The target is the molybdate-binding protein ModA.

Target sequence: MRARWIRAAPVGLTTLALVGLSGCGGDSPDTSATPTAETTASPSPSSAKVTGTVTVFAAASLTESFEKIGKEFEAANPGSKVTFNFAGSSALATQINQGAPADVFASAAPANMKTVTDEGNADGTPTTFVKNQLVIAVPKNNPAGVTGLSDLTKPGVKVALCAEQVPCGAAAQKALSAADVKVTPVTLEQDVKSALSKVKLGEVDAALVYRTDVKSAASDVDGVEFPESADAINDYPIVVLKDAPNKAGGQAFIDYVLSQKGESALTQAGFQAP

Starting minibinder sequence: QFSFAAYLNTLTAMAEQQASAAQIDAFIDELERALEEVRRNGGDREPILQIRWLLRQADKLYDQAEERERRARNQ

This is the structural model for those sequences.
């Protein structure tokens, strides 16, 4: 057993005895006078104020859009700070169910949200706010000549997939099964950005990632569309967490994501409407 | 600056790689220093809760590593 004691510095207790002296003397306040139409302009009444840190656990595919949304939210809510944990949704769900302090969970798949809701860790019903679908990411100019899923089986084509418990991995298995294609990947990745990174670094010839991931990396990779991606559409649910330290801030962040401004940022990133 | 995601990634890697009790103990010291720094800099509630949660996870991992090392010595 690790025998570490919290250092209790001996604090000298200074007991301040406050003897309350009652001051008598309520003089009536002087109520003047004439209301004047001329008033110095006051700031508009504040809306409900969001302050403090809002911690958002979000699928890796949301990185670029949620970073933008977070900056816009902070500008709209002075005194707030949005911090993110971007990872594969399966890892995020595990962390939440282990009691990690977080306010919001945005999943790239319903299954990982279900893992959270089944443990009673959601506050209310999750909302699907966007959709996404797979594309084949390849290095610029597609040197391996990949045109569809069957080309991923050609000798010498190195493929990265997300692991099966990760949303992009689950979607890949659905698409590959629909195409009756068996791929032996050279690596299994724990989130979609790690899979994309293998293509960007030239470590693989192809990866199955989301349309939004390829769009975010258009200077480094090309996307190859394939029809079987339609059989594996990813729904993205979002929820406030039951034990959120800043539940009001978490709900305000979700309201912003669902607003017209949030929808605009997500559409610009290439997400589909729910 | 405190990054919950960075410390959580480190803890996850230590669990996957079966880090030694000594390595985990050094990480716990780092988390305790991070907690002191957050308290000194205004004591924001959410980072404090996050570091305390990380300390609890690291303590569990330390106990697992210590038991693993004890069993290896008894073989």
């Amino acid at each position: 057993m690790r025998a570490r004691w919290i250092r209790a510095a001996p604090v000298g207790l200074t007991t301040l005895a406050l003897v309350g002296l009652s001051g008598c003397g309520g003089d009536s306040p002087d109520t003047s006078a004439t209301p004047t139409a001329e008033t110095t302009a006051s700031p508009s009444p504040s809306s409900a104020k969001v302050t403090g840190t809002v911690t958002v656990f979000a699928a890796a595919s949301l990185t670029e859009s949620f970073e933008k949304i977070g900056k816009e939210f902070e500008a709209a809510n002075p005194g707030s700070k949005v911090t993110f944990n971007f990872a594969g949704s399966s890892a995020l769900a595990t962390q939440i169910n282990q009691g990690a302090p977080a306010d919001v969970f945005a999943s790239a798949a319903p299954a990982n949200m279900k893992t959270v809701t089944d443990e009673g860790n959601a506050d209310g019903t999750p909302t699907t706010f966007v959709k996404n679908q797979l594309v084949i990411a390849v290095p610029k100019n597609n040197p391996a000549g990949v045109t569809g899923l069957s080309d991923l089986t050609k000798p010498g084509v190195k493929v990265a997939l997300c692991a099966e418990q990760v949303p992009c991995g689950a979607a890949a298995q659905k698409a590959l099964s629909a195409a009756d294609v068996k791929v032996t990947p050279v690596t299994l990745e724990q989130d979609v950005k790690s899979a994309l990174s293998k293509v960007k670094l030239g470590e693989v010839d192809a990866a199955l990632v989301y349309r939004t991931d390829v769009k975010s990396a258009a200077s480094d990779v090309d996307g190859v569309e394939f029809p079987e991606s339609a059989d594996a559409i990813n729904d993205y649910p979002i929820v406030v967490l039951k034990d959120a330290p800043n539940k009001a801030g978490g709900q305000a962040f979700i309201d912003y994501v669902l607003s017209q401004k949030g929808e605009s940022a997500l559409t610009q990133a290439g997400f589909q409407a729910p | 600056q405190f990054s919950f995601a960075a410390y959580l990634n480190t803890l996850t890697a230590m669990a996957e790689q079966q880090a030694s009790a000594a390595q985990i103990d050094a990480f716990i010291d780092e988390l305790e220093r991070a907690l002191e720094e957050v308290r000194r800099n205004g004591g924001d509630r959410e980072p404090i809760l996050q570091i305390r949660w990380l300390l609890r996870q690291a303590d569990k991992l330390y106990d697992q590593a210590e038991e693993r090392e004890r069993r290896a010595r008894n073989q």

All structures and effects described here come from computation, not from experiment.

## Trial 1

After L to V at position 49, the binder is predicted to lose affinity relative to the starting design. In helix 3, L49 rests against target P101 and P245, whereas the shorter V reaches only P101. The binder shifts, its Q50 losing hydrogen bonds and its E46 leaving P245, so the length of L probably helps seat this helix.

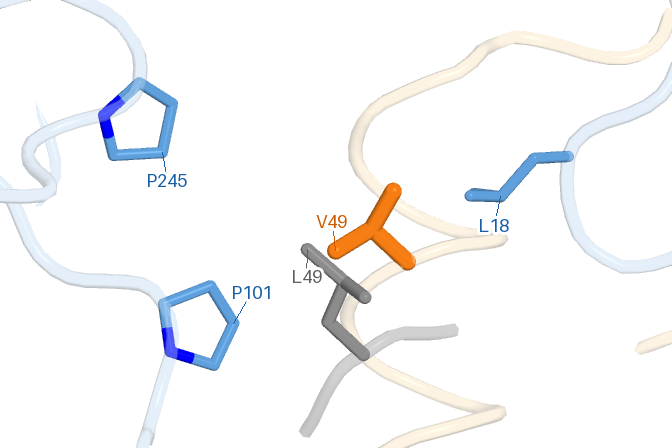
L to V at position 49 near target L18, P101 and P245, with the old side chain gray, the new one orange and target residues blue. Each close-up shows one of several predicted models, with close polar atoms joined by dashes; the text goes by what most predictions agree on, which may be fewer bonds.

## Trial 2

When W to M at position 53 is introduced, the modelled complex is much weaker. Binder W53, in helix 3, lies across target G99, A100 and P101 and hydrogen-bonds to the Q98 backbone. M only grazes P101, and the binder moves. This loop appears to suit a broad ring with a hydrogen-bond donor, and M offers neither.

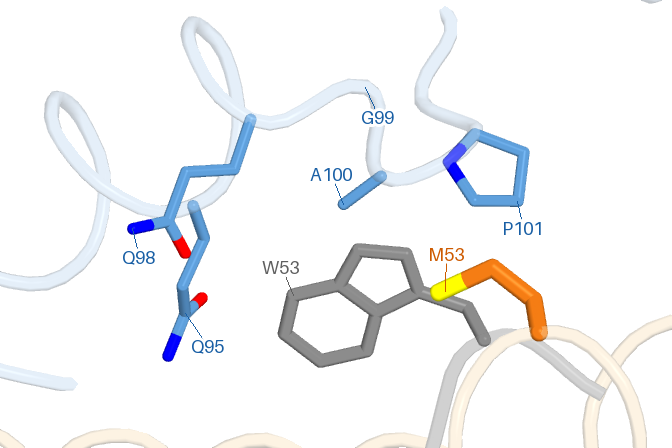
W to M at position 53, with target Q95 and Q98 to P101.

## Trial 3

Together, Q to I at position 50 and Y to D at position 62 are predicted to hurt binding severely. In helix 3, Q50 hydrogen-bonds to target T55 and the P101 backbone, while nonpolar I retains only packing on P101. Y62 leans on target R2, but D finds no stable partner. The binder shifts, and either replacement could be responsible.

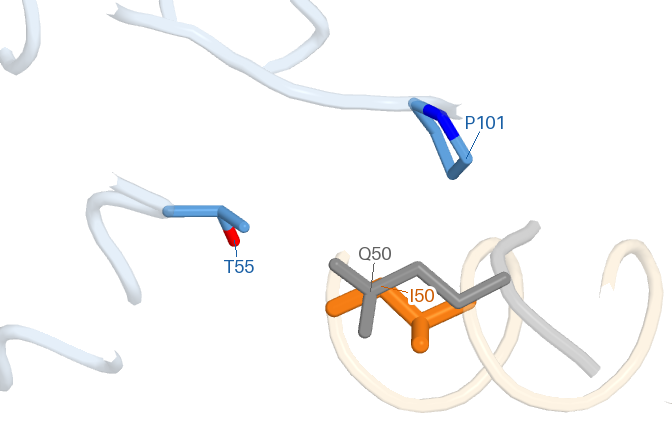
Q to I at position 50, with target T55 and P101.

## Trial 4

With E to L at position 32, interaction with the target is expected to be essentially unaffected. This helix 2 position trades a faint contact with target R2 and R4 for packing on target W5, which binder L55 also meets. The added nonpolar contact brings no clear benefit, and the starting design remains the current lead.

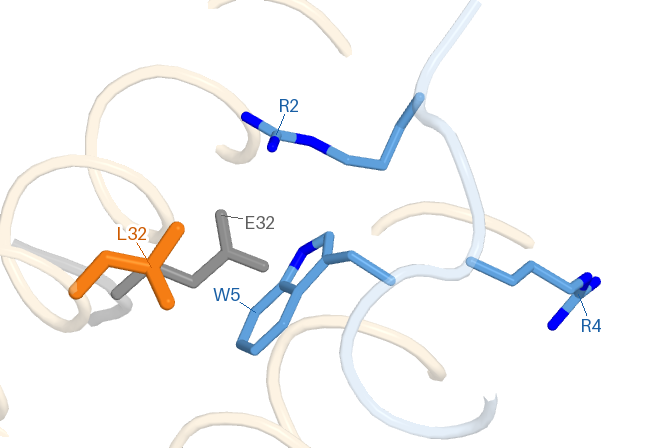
E to L at position 32, with target R2, R4 and W5.

## Trial 5

The variant with Q to T at position 50 and Y to Q at position 62 is predicted to be far less able to bind. T50 still touches target P101 but, perhaps being too short, lacks the hydrogen bonds of Q. Q62 exchanges packing on target R2 for a hydrogen bond to R4, and the binder is displaced. The effects of the replacements cannot be separated.

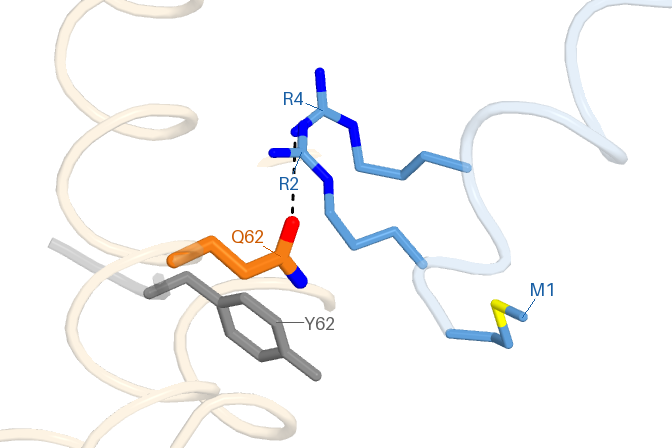
Y to Q at position 62, with target M1, R2 and R4.

## Trial 6

A to E at position 5 is computed to be strongly affinity-lowering. Binder A5, in helix 1, sits at the edge of contact with target F84 and N85. With E, the binder cannot be placed reliably. A larger, charged side chain may fit poorly beside this strand, though no dependable contacts are available to confirm it.

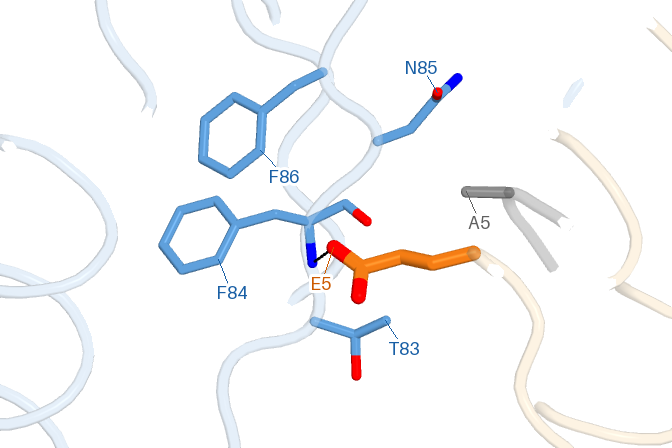
A to E at position 5, with target T83, F84, N85 and F86.

## Trial 7

After D to N at position 29 and Q to A at position 50, the binder shows a large predicted loss in affinity. Neutral N in helix 2 gives up the salt bridge to target R4, although binder D59 forms one in the shifted complex. A50 cannot hydrogen-bond through its side chain and only brushes target P101. Every variant lacking Q50 fares badly, which suggests its importance, but each carries a second replacement.

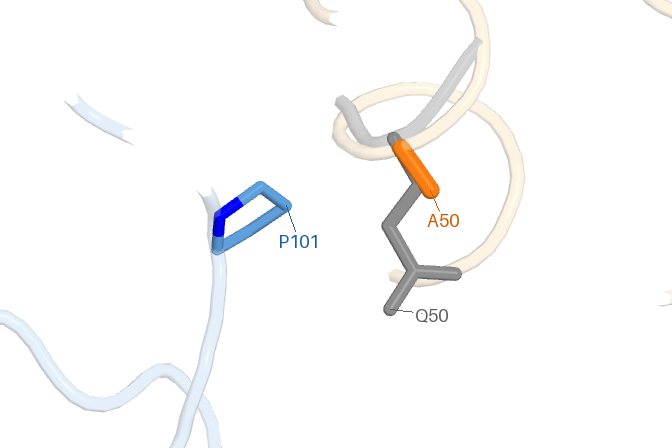
Q to A at position 50 beside target P101, with the old binder superimposed on the new pose.

## Trial 8

When F to H at position 4 is introduced, the complex is predicted to be much weaker. Binder F4, in helix 1, packs against target F57, and H leaves the binding arrangement uncertain. H is also aromatic but smaller and more polar, so a ring alone seems insufficient.

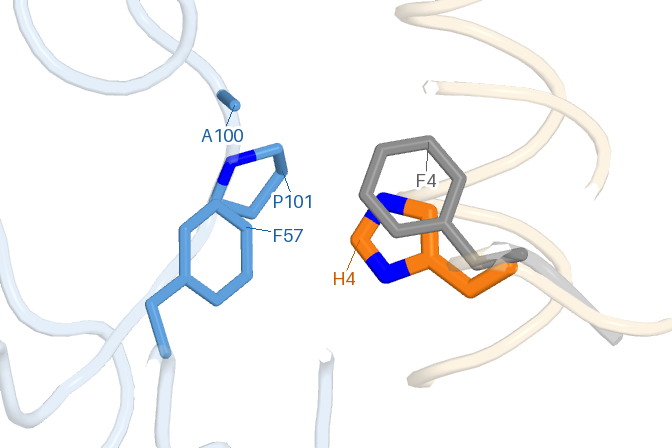
F to H at position 4, with target F57, A100 and P101.

## Trial 9

The N to Q change at position 9 is predicted to help binding. Neither side chain makes lasting contact with the target from this helix 1 position, so direct contacts do not explain the gain. The binder does settle differently, and Q generally suits helices better than N, which may contribute. This variant becomes the current lead.

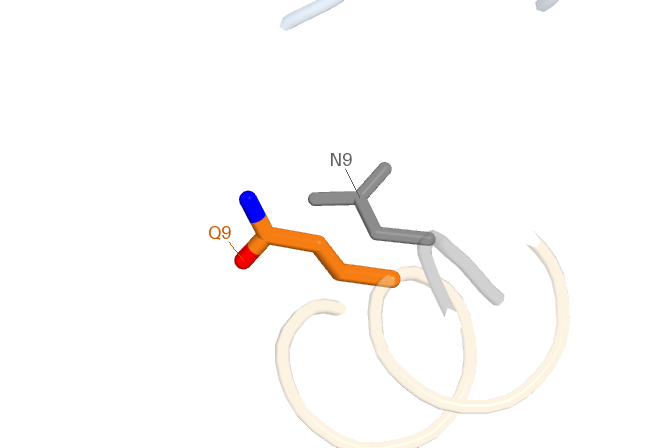
N to Q at position 9, with no target residue near enough to draw.

## Trial 10

With R to W at position 52, modelled interaction with the target is strongly disfavoured relative to the current lead. R52, in helix 3, has no stable target partner, whereas W packs against target A9. The binder moves, and its D44, E46 and Q50 lose hydrogen bonds to target T53, T55 and the P101 backbone, respectively. The bulky ring seems to gain its contact at their expense.

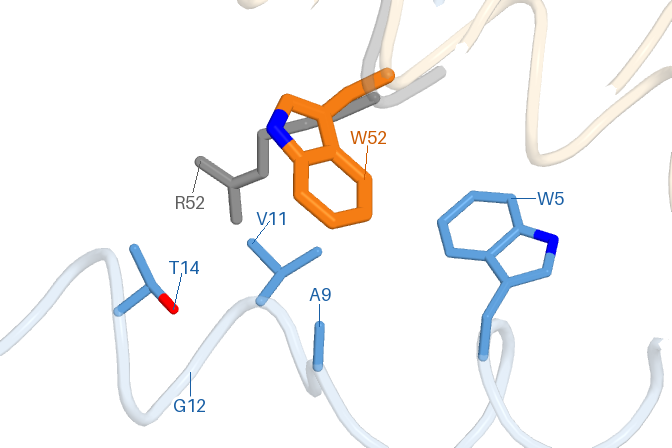
R to W at position 52, with target W5, A9, V11, G12 and T14.

## Trial 11

E to Y at position 66 is expected to leave the binder about as able to bind as the current lead. Late in helix 3, E66 only skims target M1 and R2, and Y makes no persistent contact. Although the binder shifts, this position apparently contributes little, and the replacement is not kept.

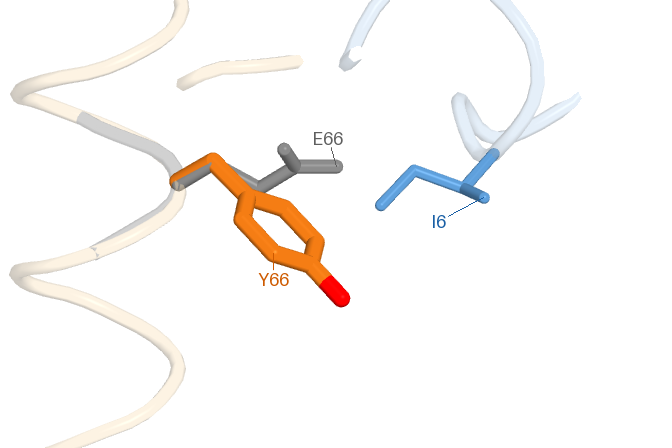
E to Y at position 66 near target I6, with the old binder superimposed on the new pose.

## Trial 12

The pairing of R to F at position 39 and R to L at position 45 is computed to be strongly affinity-lowering. F39, in helix 2, gains packing on target L13. In helix 3, L45 cannot supply the hydrogen bond that R donates to the target P245 backbone, and it scarcely reaches target L21. Binder D44 also loses its bond to target T53. These polar losses may outweigh the new packing, but neither replacement is tested alone.

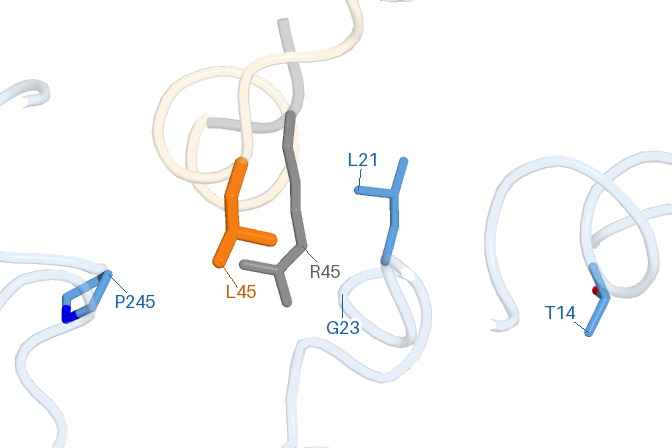
R to L at position 45, with target T14, L21, G23 and P245.

## Trial 13

After F to D at position 4, the binder is predicted to lose much of its affinity. In the current lead, F4 contacts target F57 and P101, while the D variant has no trustworthy placement. A small, charged side chain is probably a poor match for this nonpolar patch.

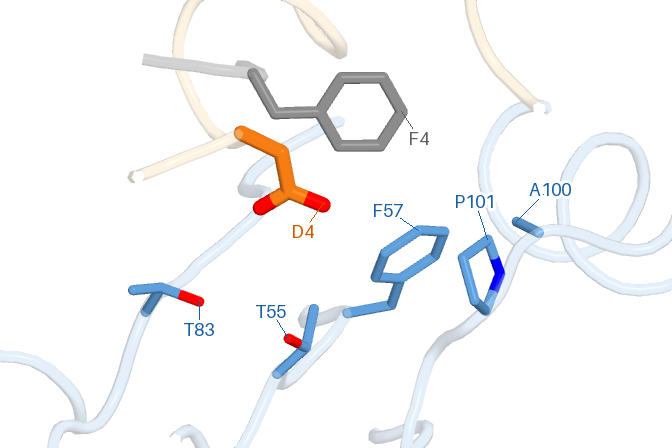
F to D at position 4, with target T55, F57, T83, A100 and P101.

## Trial 14

When T to Y at position 12 is introduced, the modelled complex is tighter. T12, in helix 1, has no steady partner, but Y packs against target Q95 and Q98 and hydrogen-bonds to Q98. Binder L8 also moves from target Q95 to F57. The long ring and its hydroxyl likely bridge a gap to the target helix that T cannot span. This variant, which retains Q9, becomes the current lead.

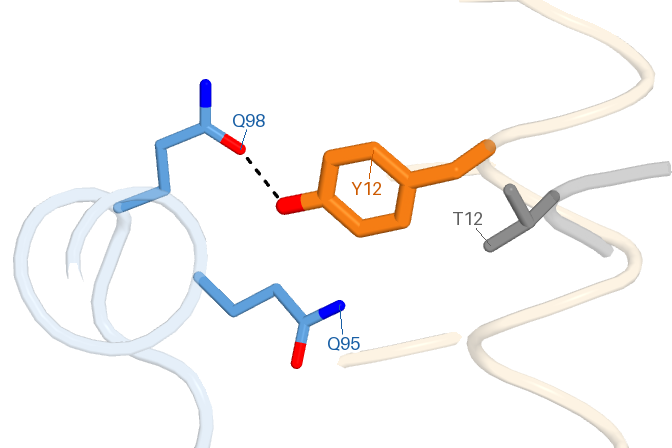
T to Y at position 12, with target Q95 and Q98.

## Trial 15

Together, S to T at position 20 and P to Y at position 47 are predicted to help binding. Loop position 20 has no stable target contact with either residue. In helix 3, P47 hardly reaches target T53, whereas Y lies against T53 and T83 and hydrogen-bonds to target K81. These contacts make Y47 the likelier contributor, though its effect is not isolated. Both replacements enter the current lead.

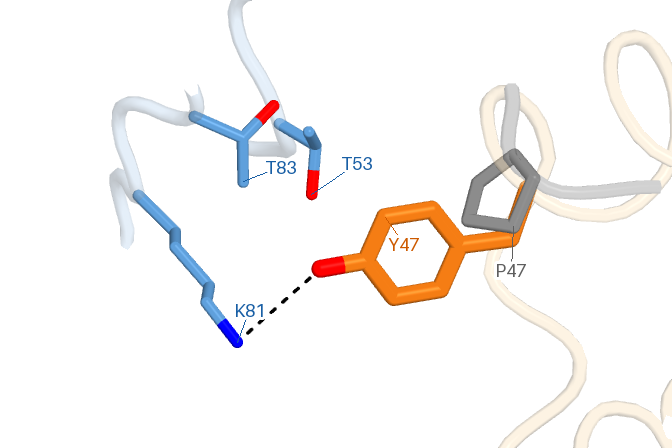
P to Y at position 47, with target T53, K81 and T83.

## Trial 16

With F to V at position 4, predicted interaction with the target is strongly disfavoured. Binder F4 now nestles against target F57, A100 and P101, and V yields no reliable arrangement. Taken with H and D, this suggests that the position needs both size and nonpolar character.

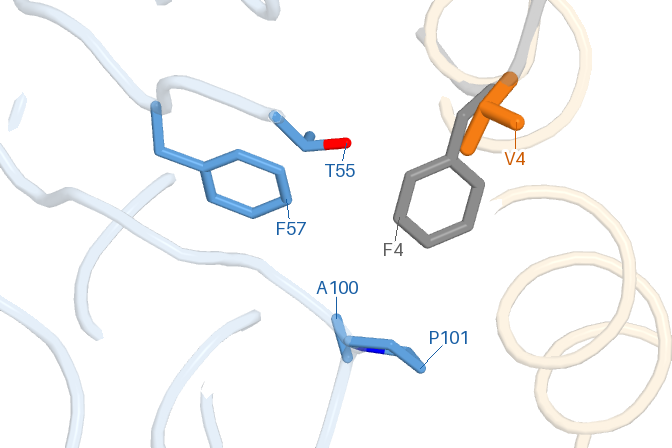
F to V at position 4, with target T55, F57, A100 and P101 and the variant superimposed on the earlier design's pose.

## Final design and target preferences

The best design comes from trial 15 and carries Q9, Y12, T20 and Y47. Its interface is modelled with confidence, and it is predicted to bind far better than the starting design.

Final sequence: QFSFAAYLQTLYAMAEQQATAAQIDAFIDELERALEEVRRNGGDREYILQIRWLLRQADKLYDQAEERERRARNQ

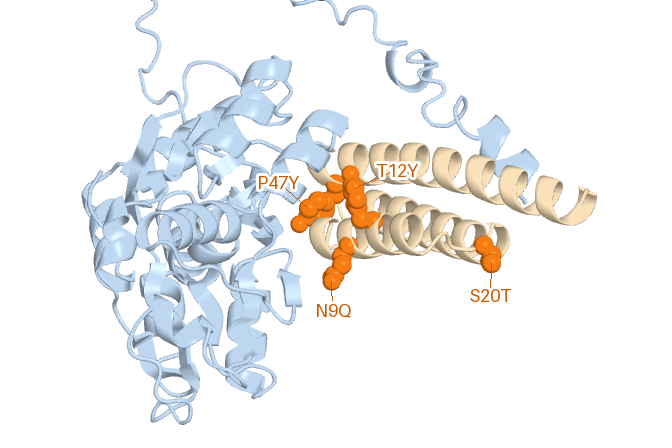
The final complex, with the target pale blue, the binder pale orange and side chains that differ from the start as orange spheres.

The predictions favour large aromatic side chains at the centre of the interface: binder F4 against target F57, A100 and P101, and binder W53 across target Q98 to P101. Binder position 49 prefers the reach of L toward target P245, and position 5 prefers small A to E beside target N85. At the edges, Y supplies packing and a hydrogen bond, from position 12 to target Q98 and probably with benefit from position 47 to the target strands bearing T53, K81 and T83. Q is favoured over N at position 9, without a direct contact.

The models also favour preserving the polar network that links binder D44, R45, E46 and Q50 to target T53, T55 and the P101 and P245 backbones. Binder D29 and Y62, which meet target R4 and R2, appear worth keeping, although they, like R45 and Q50, are replaced only in pairs. The changes to avoid are smaller side chains at binder positions 4, 49 and 53, a long acidic one at position 5, and nonpolar additions, such as W at position 52, that gain a peripheral contact while disrupting this network.